# Minibinder variants against a putative pterin-4-alpha-carbinolamine dehydratase

Target, from Streptomyces coelicolor: MPAEPLSPQEVEERLATLPGWSLDAGRLTRSYRLGSHFAAAAMVVHVAQVQEELDHHSDLTLGYHTVALAVHTHSAGGAVTEKDVELARRVEDLAAGHGAH

Starting minibinder, 93 residues: SNEEWKRELLEGLEPTMPFVESTADRIIEKGRDGGAFEGLADIFFDALEEALENADPEAAAEVRDHYEEKKRKFRVVRRRLRRHRRRLRRARR

The predicted pose of the binder on its target:
Amino acid sequence: MPAEPLSPQEVEERLATLPGWSLDAGRLTRSYRLGSHFAAAAMVVHVAQVQEELDHHSDLTLGYHTVALAVHTHSAGGAVTEKDVELARRVEDLAAGHGAH
Amino acid sequence: SNEEWKRELLEGLEPTMPFVESTADRIIEKGRDGGAFEGLADIFFDALEEALENADPEAAAEVRDHYEEKKRKFRVVRRRLRRHRRRLRRARR
């Protein structure tokens, strides 16, 4: 079933449940800091696995000690949808196991 | 400490190879390119090699067999992804 765009109010409501995530230029964004380059690389592979499991992808950026995401739904005209929120929740859930903050 | 380093390294390494394998499987099933993911996995193994090179030699030696096992598995995954991409290119002709 195609994802429906969330209203601005709906996005705000979801963001209230995702501390550390923001809305920037119409996308959900988060940047994590890791304790080492190895930890950042491991986290990025884990995020890639989750994206394939959900069949939903993001702009994923690996820095030397950082992992950054910008998430939106291209098929919804670039709008934020529940799929973006689900990916954000999954990433926030896995982040602690990698020592990300 | 060396024991703390080894624990943290293995905690990152052990789940990552299964993630690489399952992701490659899904990419192939869906007919996706896979080149970007291959690059991420290459970066992970480069980061792991760097961590081993910078560690105390005795601690690194204790985990070396474990690393080599995962690297062998990754070479298999890389071959599968590259074969898959070749098939995609042929199918477009």
């Amino acid at each position: 079933m195609p994802a429906e765009p969330l209203s601005p109010q709906e996005v705000e409501e979801r963001l209230a449940t995702l501390p550390g995530w923001s809305l920037d230029a119409g996308r959900l964004t988060r940047s994590y800091r890791l304790g080492s380059h190895f930890a950042a690389a491991a986290m990025v592979v884990h995020v890639a696995q989750v994206q394939e499991e959900l069949d939903h992808h993001s702009d994923l950026t690996l820095g030397y000690h950082t992992v950054a995401l910008a998430v939106h739904t291209h098929s919804a005209g670039g709008a934020v949808t529940e799929k973006d929120v689900e990916l954000a929740r999954r990433v926030e859930d896995l982040a602690a196991g990698h020592g990300a903050h | 400490s060396n024991e703390e380093w080894k624990r943290e390294l293995l905690e990152g390494l052990e789940p990552t190879m299964p993630f690489v394998e399952s992701t490659a499987d899904r990419i192939i099933e869906k007919g996706r390119d896979g080149g970007a993911f291959e690059g991420l996995a290459d970066i992970f193994f480069d980061a792991l090699e760097e961590a081993l090179e910078n560690a105390d030699p005795e601690a690194a030696a204790e985990v070396r067999d474990h690393y080599e096992e995962k690297k062998r598995k990754f070479r298999v995954v890389r071959r599968r992804l590259r074969r898959h991409r070749r098939r995609l290119r042929r199918a477009r002709r």

The site lies mostly along one target helix. Phe38, Ala41, Ala42, Val44, Val45 and Ala48 form a nonpolar strip that leads past Gln49 to an acidic patch of Glu52, Glu53 and Asp55. Leu60, Tyr64 and His98 flank the strip. The binder covers this surface with helices 1 and 2 and the loop between them.

All structures and outcomes here come from prediction rather than measurement, and real binding may differ. Each mutant is built on and compared with the parent, the best design up to that point.

1. L9G, in helix 1, is predicted to bind far more weakly. The parent's Leu9 rests against target Phe38, whereas the mutant cannot be placed reliably. Glycine removes a nonpolar contact and may also loosen the helix.

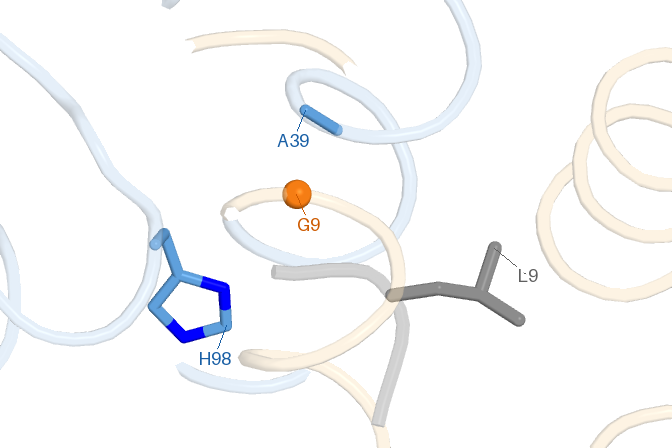
L9G near target Ala39 and His98, with the parent overlaid on the new pose, the old side chain gray, the new residue orange and target residues blue. Here and below, any dashes link polar atoms that lie close in one sampled model; some don't hold up in repeat predictions, and the text doesn't count them.

2. L9F performs about the same in silico and is not kept. Phe9 meets target Phe38 as leucine does, suggesting that either bulky nonpolar side chain serves here.

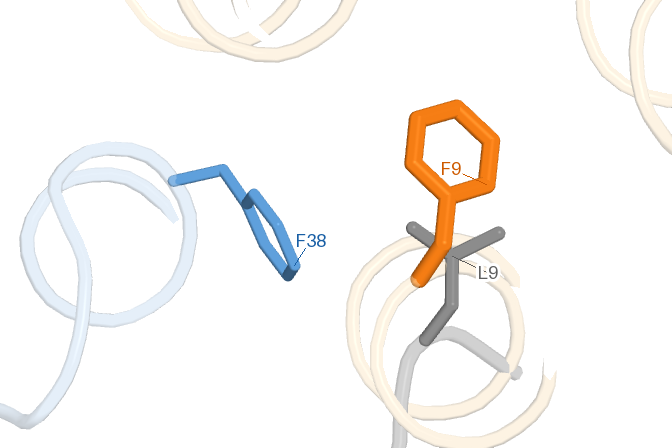
L9F beside target Phe38.

3. I27R with A47R is strongly disfavored by the calculation. In the parent, Ile27 lies against target Glu52 and Ala47 against target His37. The mutant has no dependable binding mode. Long, charged side chains may fit these positions poorly, but neither edit is tested alone.

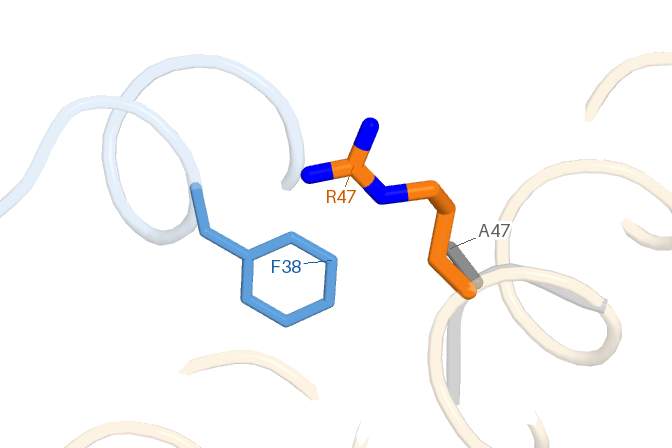
A47R near target Phe38, with the parent overlaid on the new pose.

4. E8I with T23N underperforms by a wide margin in silico. The parent's Glu8 only grazes target Phe38, while its Thr23 sits against target Glu52. Asparagine suits helices poorly and lacks threonine's methyl group, but the mutant's placement is too uncertain to show a cause.

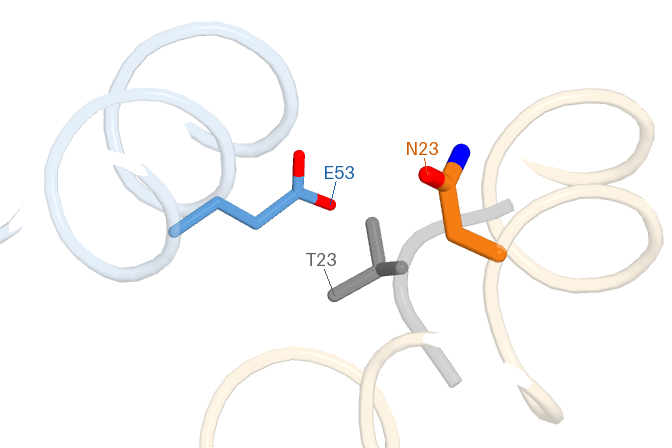
T23N near target Glu53, with the parent overlaid on the new pose.

5. T23N with A47I is predicted to bind much more weakly. The replaced residues touch target Glu52 and His37, respectively, and again no reliable complex emerges. Suspicion falls on T23N, shared with mutant 4, although isoleucine could also crowd position 47.

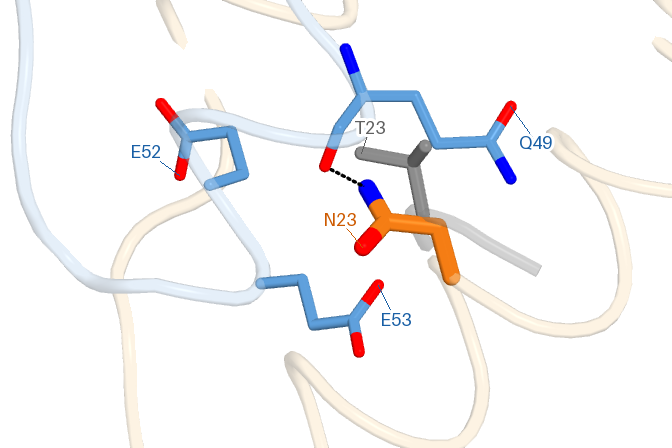
T23N near target Gln49, Glu52 and Glu53, with the parent overlaid on the new pose.

6. G12Q is favored by the calculation and becomes the parent. Gly12 hardly reaches target Phe38 and Ala42. Gln12 lies against both, adds target Ala39 and hydrogen-bonds to target His98. It probably fills a gap while supplying a polar partner for the histidine, and may also steady helix 1.

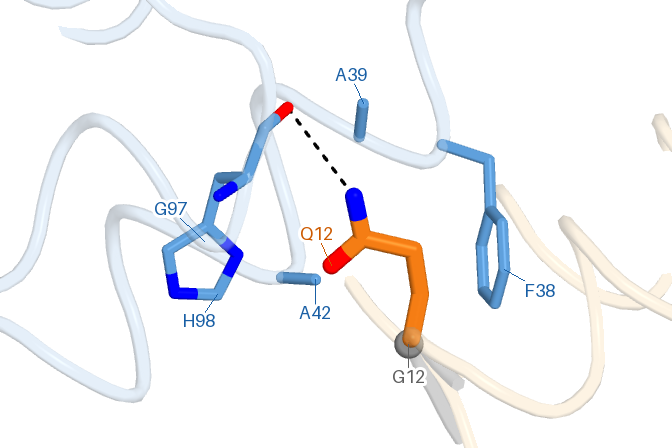
G12Q with target Phe38, Ala39, Ala42, Gly97 and His98.

7. Q12S with F19S leaves predicted binding about level, so the parent stays. Ser12 loses target Ala39 and Ala42 but keeps Phe38 and the His98 hydrogen bond. Ser19 retains target Gln49 and loses His46. New contacts may compensate, including a hydrogen bond from binder Thr16 to the backbone of target Ala42.

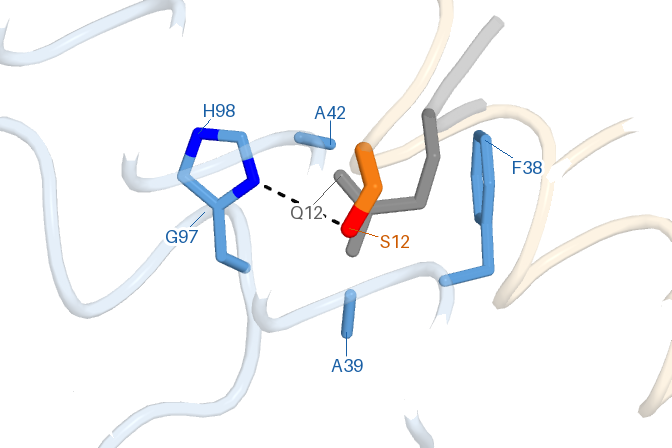
Q12S with target Phe38, Ala39, Ala42, Gly97 and His98.

8. Q12A is predicted to bind far more weakly. Ala12 still touches target Phe38 and Ala39, but its side chain cannot hydrogen-bond to His98. Binder Thr16 also loses target Val45, and binder Phe19 loses target His46 and Gln49. The contrast with serine suggests that the hydrogen bond matters more than size.

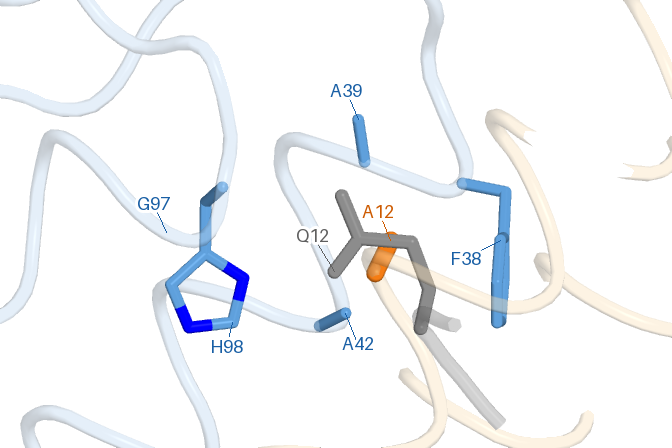
Q12A with target Phe38, Ala39, Ala42, Gly97 and His98.

9. Q12E with V20I outperforms the parent in silico, and both edits carry forward. Glu12 keeps the hydrogen bond to target His98 and now also rests against that residue, a plausible partner for a carboxylate. The longer Ile20 settles onto target Val45, which Val20 only brushes. Either edit could supply the gain.

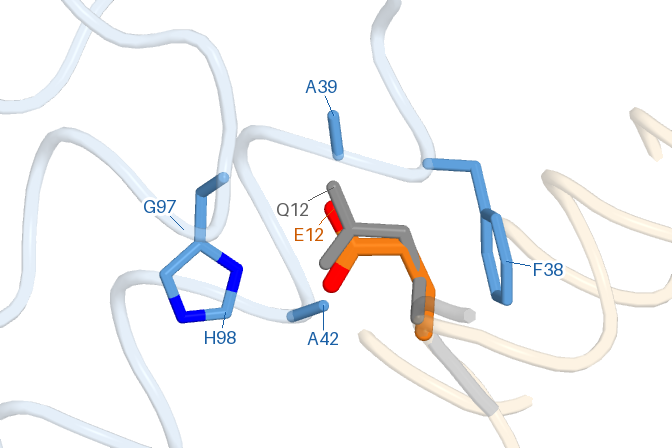
Q12E with target Phe38, Ala39, Ala42, Gly97 and His98.

10. Together, L9F, E12K and F19I are heavily disfavored by the calculation. The parent uses these positions to reach target Phe38, Ala42, His46, Gln49 and His98, and the mutant has no trustworthy placement. L9F was neutral earlier. The charge reversal is a plausible cause, since lysine's side chain cannot accept a hydrogen bond from His98, but it is not isolated.

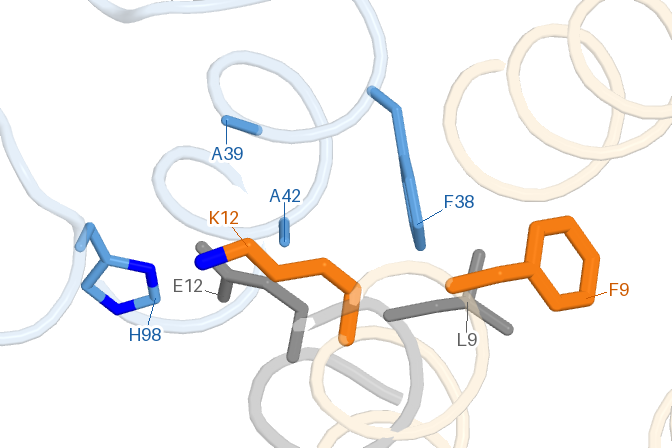
E12K and L9F with target Phe38, Ala39, Ala42 and His98.

11. F37V, in helix 2, underperforms severely in silico. Binder Phe37 reaches target Ala48, whereas valine makes no lasting contact and is probably too short to cover the strip. New hydrogen bonds from binder Ser22 and Thr23 to target Gln49 do not offset the loss.

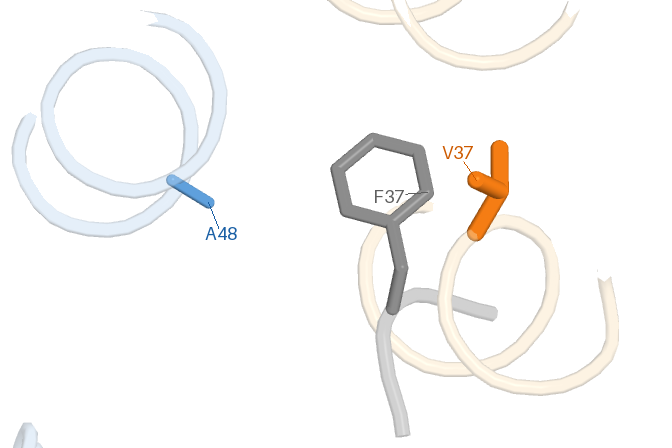
F37V beside target Ala48.

12. With E11R, F19I and L40K, the mutant is predicted to bind more tightly and becomes the parent. Ile19 keeps target His46 and Gln49 and adds Val45. Where Leu40 only skims the surface, Lys40 lies against target Val44, Ala48 and Leu60, presumably using its long hydrocarbon stem. Position 11 has no persistent contact before or after. Binder Ser22 and Arg32 gain hydrogen bonds to target Gln49 and the Glu52 backbone, respectively. Better coverage of the strip may explain the gain, though no single edit can be credited.

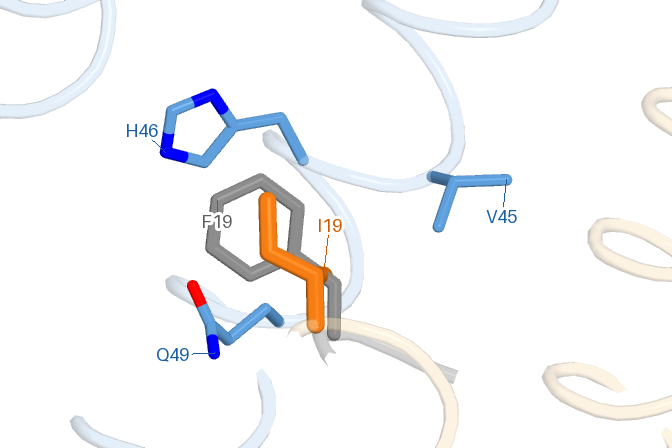
F19I with target Val45, His46 and Gln49.

13. R26G, R32Y and A47L give much weaker predicted binding. Gly26 loses arginine's hydrogen bonds to the backbone of target Glu52 and Glu53. Tyr32, in the loop, still touches target Asp55 but gives up the salt bridges to it and Glu52. Leu47 keeps target His37 and loses Phe38. Removing positive charge opposite the acidic patch is a likely cause.

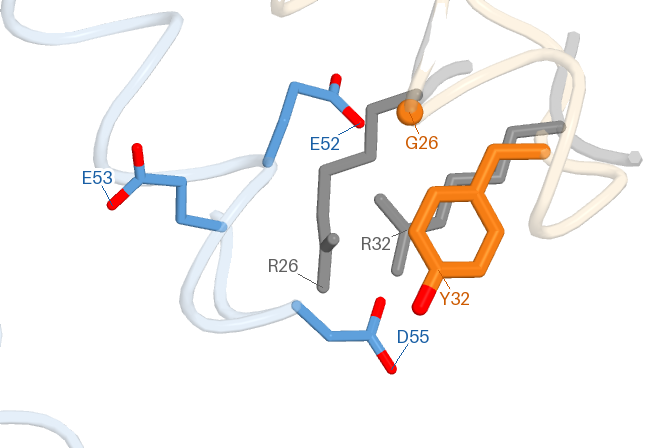
R32Y and R26G with target Glu52, Glu53 and Asp55.

14. L13I with F44L is slightly disfavored by the calculation. Both positions lose target Phe38, but Leu44 still covers target Ala41, Ala42 and Val45. That coverage, and a new contact between binder Ala51 and target Phe38, may keep the cost small.

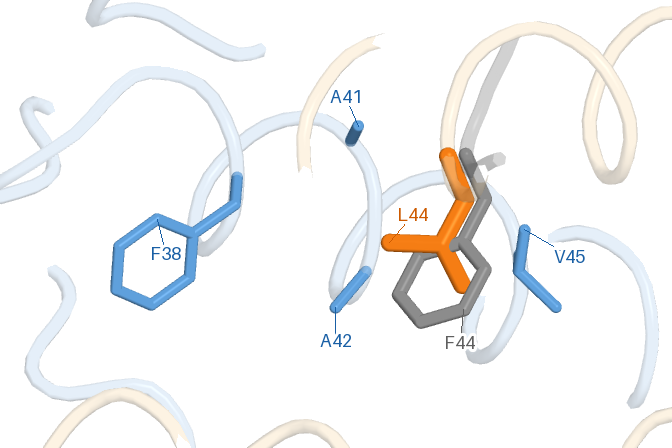
F44L with target Phe38, Ala41, Ala42 and Val45.

15. R26N with L48W underperforms in silico. The shorter Asn26 scarcely reaches target Glu52 and Glu53 and loses the hydrogen bonds to their backbone. Trp48 fails to keep leucine's contact with target Phe38, which binder Phe44 also loses. Both ends of the site are affected, so either edit may be responsible.

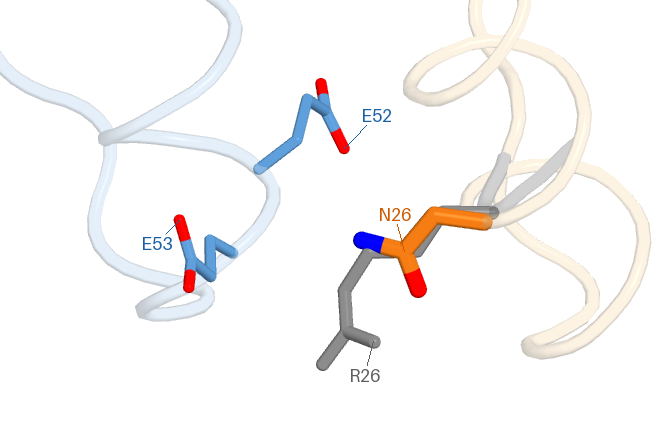
R26N with target Glu52 and Glu53.

16. For T16W, S22H and F37W, the calculation predicts far weaker binding. In the parent, Thr16 and Phe37 both meet target Val45, and Ser22 hydrogen-bonds to target Gln49. Larger rings may overfill this interface, but the mutant's position is too uncertain for contacts to confirm it.

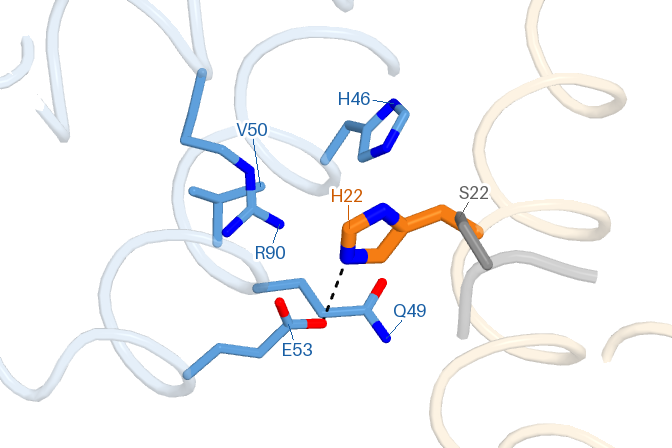
S22H near target His46, Gln49, Val50, Glu53 and Arg90, with the parent overlaid on the new pose.

The best design overall is mutant 12, which carries E11R, G12E, F19I, V20I and L40K relative to the start. It is predicted to bind far more tightly than the start, with a confidently modelled interface.

Final sequence: SNEEWKRELLRELEPTMPIIESTADRIIEKGRDGGAFEGKADIFFDALEEALENADPEAAAEVRDHYEEKKRKFRVVRRRLRRHRRRLRRARR

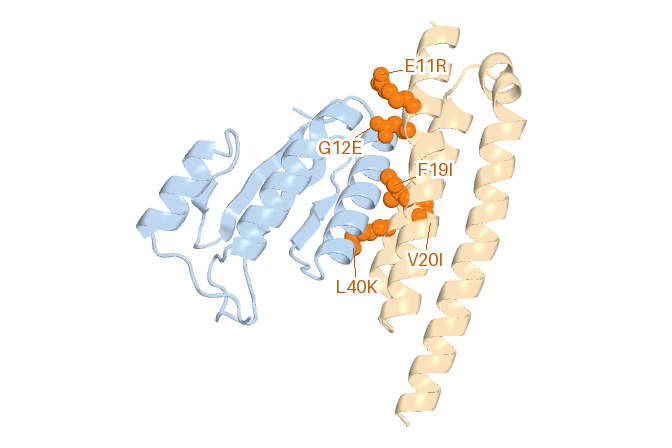
The final complex, with the target pale blue, the binder pale orange and side chains that differ from the start as orange spheres.

The predictions favor a binder that covers the target's nonpolar strip closely. Binder Leu9, Leu13, Phe44 and Leu48 surround target Phe38, with phenylalanine also tolerated at position 9. Binder Thr16, Ile19, Ile20 and Phe37 gather around target Val45, and the long Lys40 reaches target Val44 and Leu60. At one end, the predictions favor a hydrogen-bonding side chain at binder position 12, such as glutamate or glutamine, facing target His98. At the other, they favor arginines at binder positions 26 and 32, facing the acidic patch.

The single edits most clearly disfavored place glycine at binder position 9, alanine at 12 or valine at 37. Combined edits argue less directly against lysine at 12, asparagine at 23, arginine at 27, loss of the interface arginines, larger residues at 47, and tryptophan at 16, 37 or 48.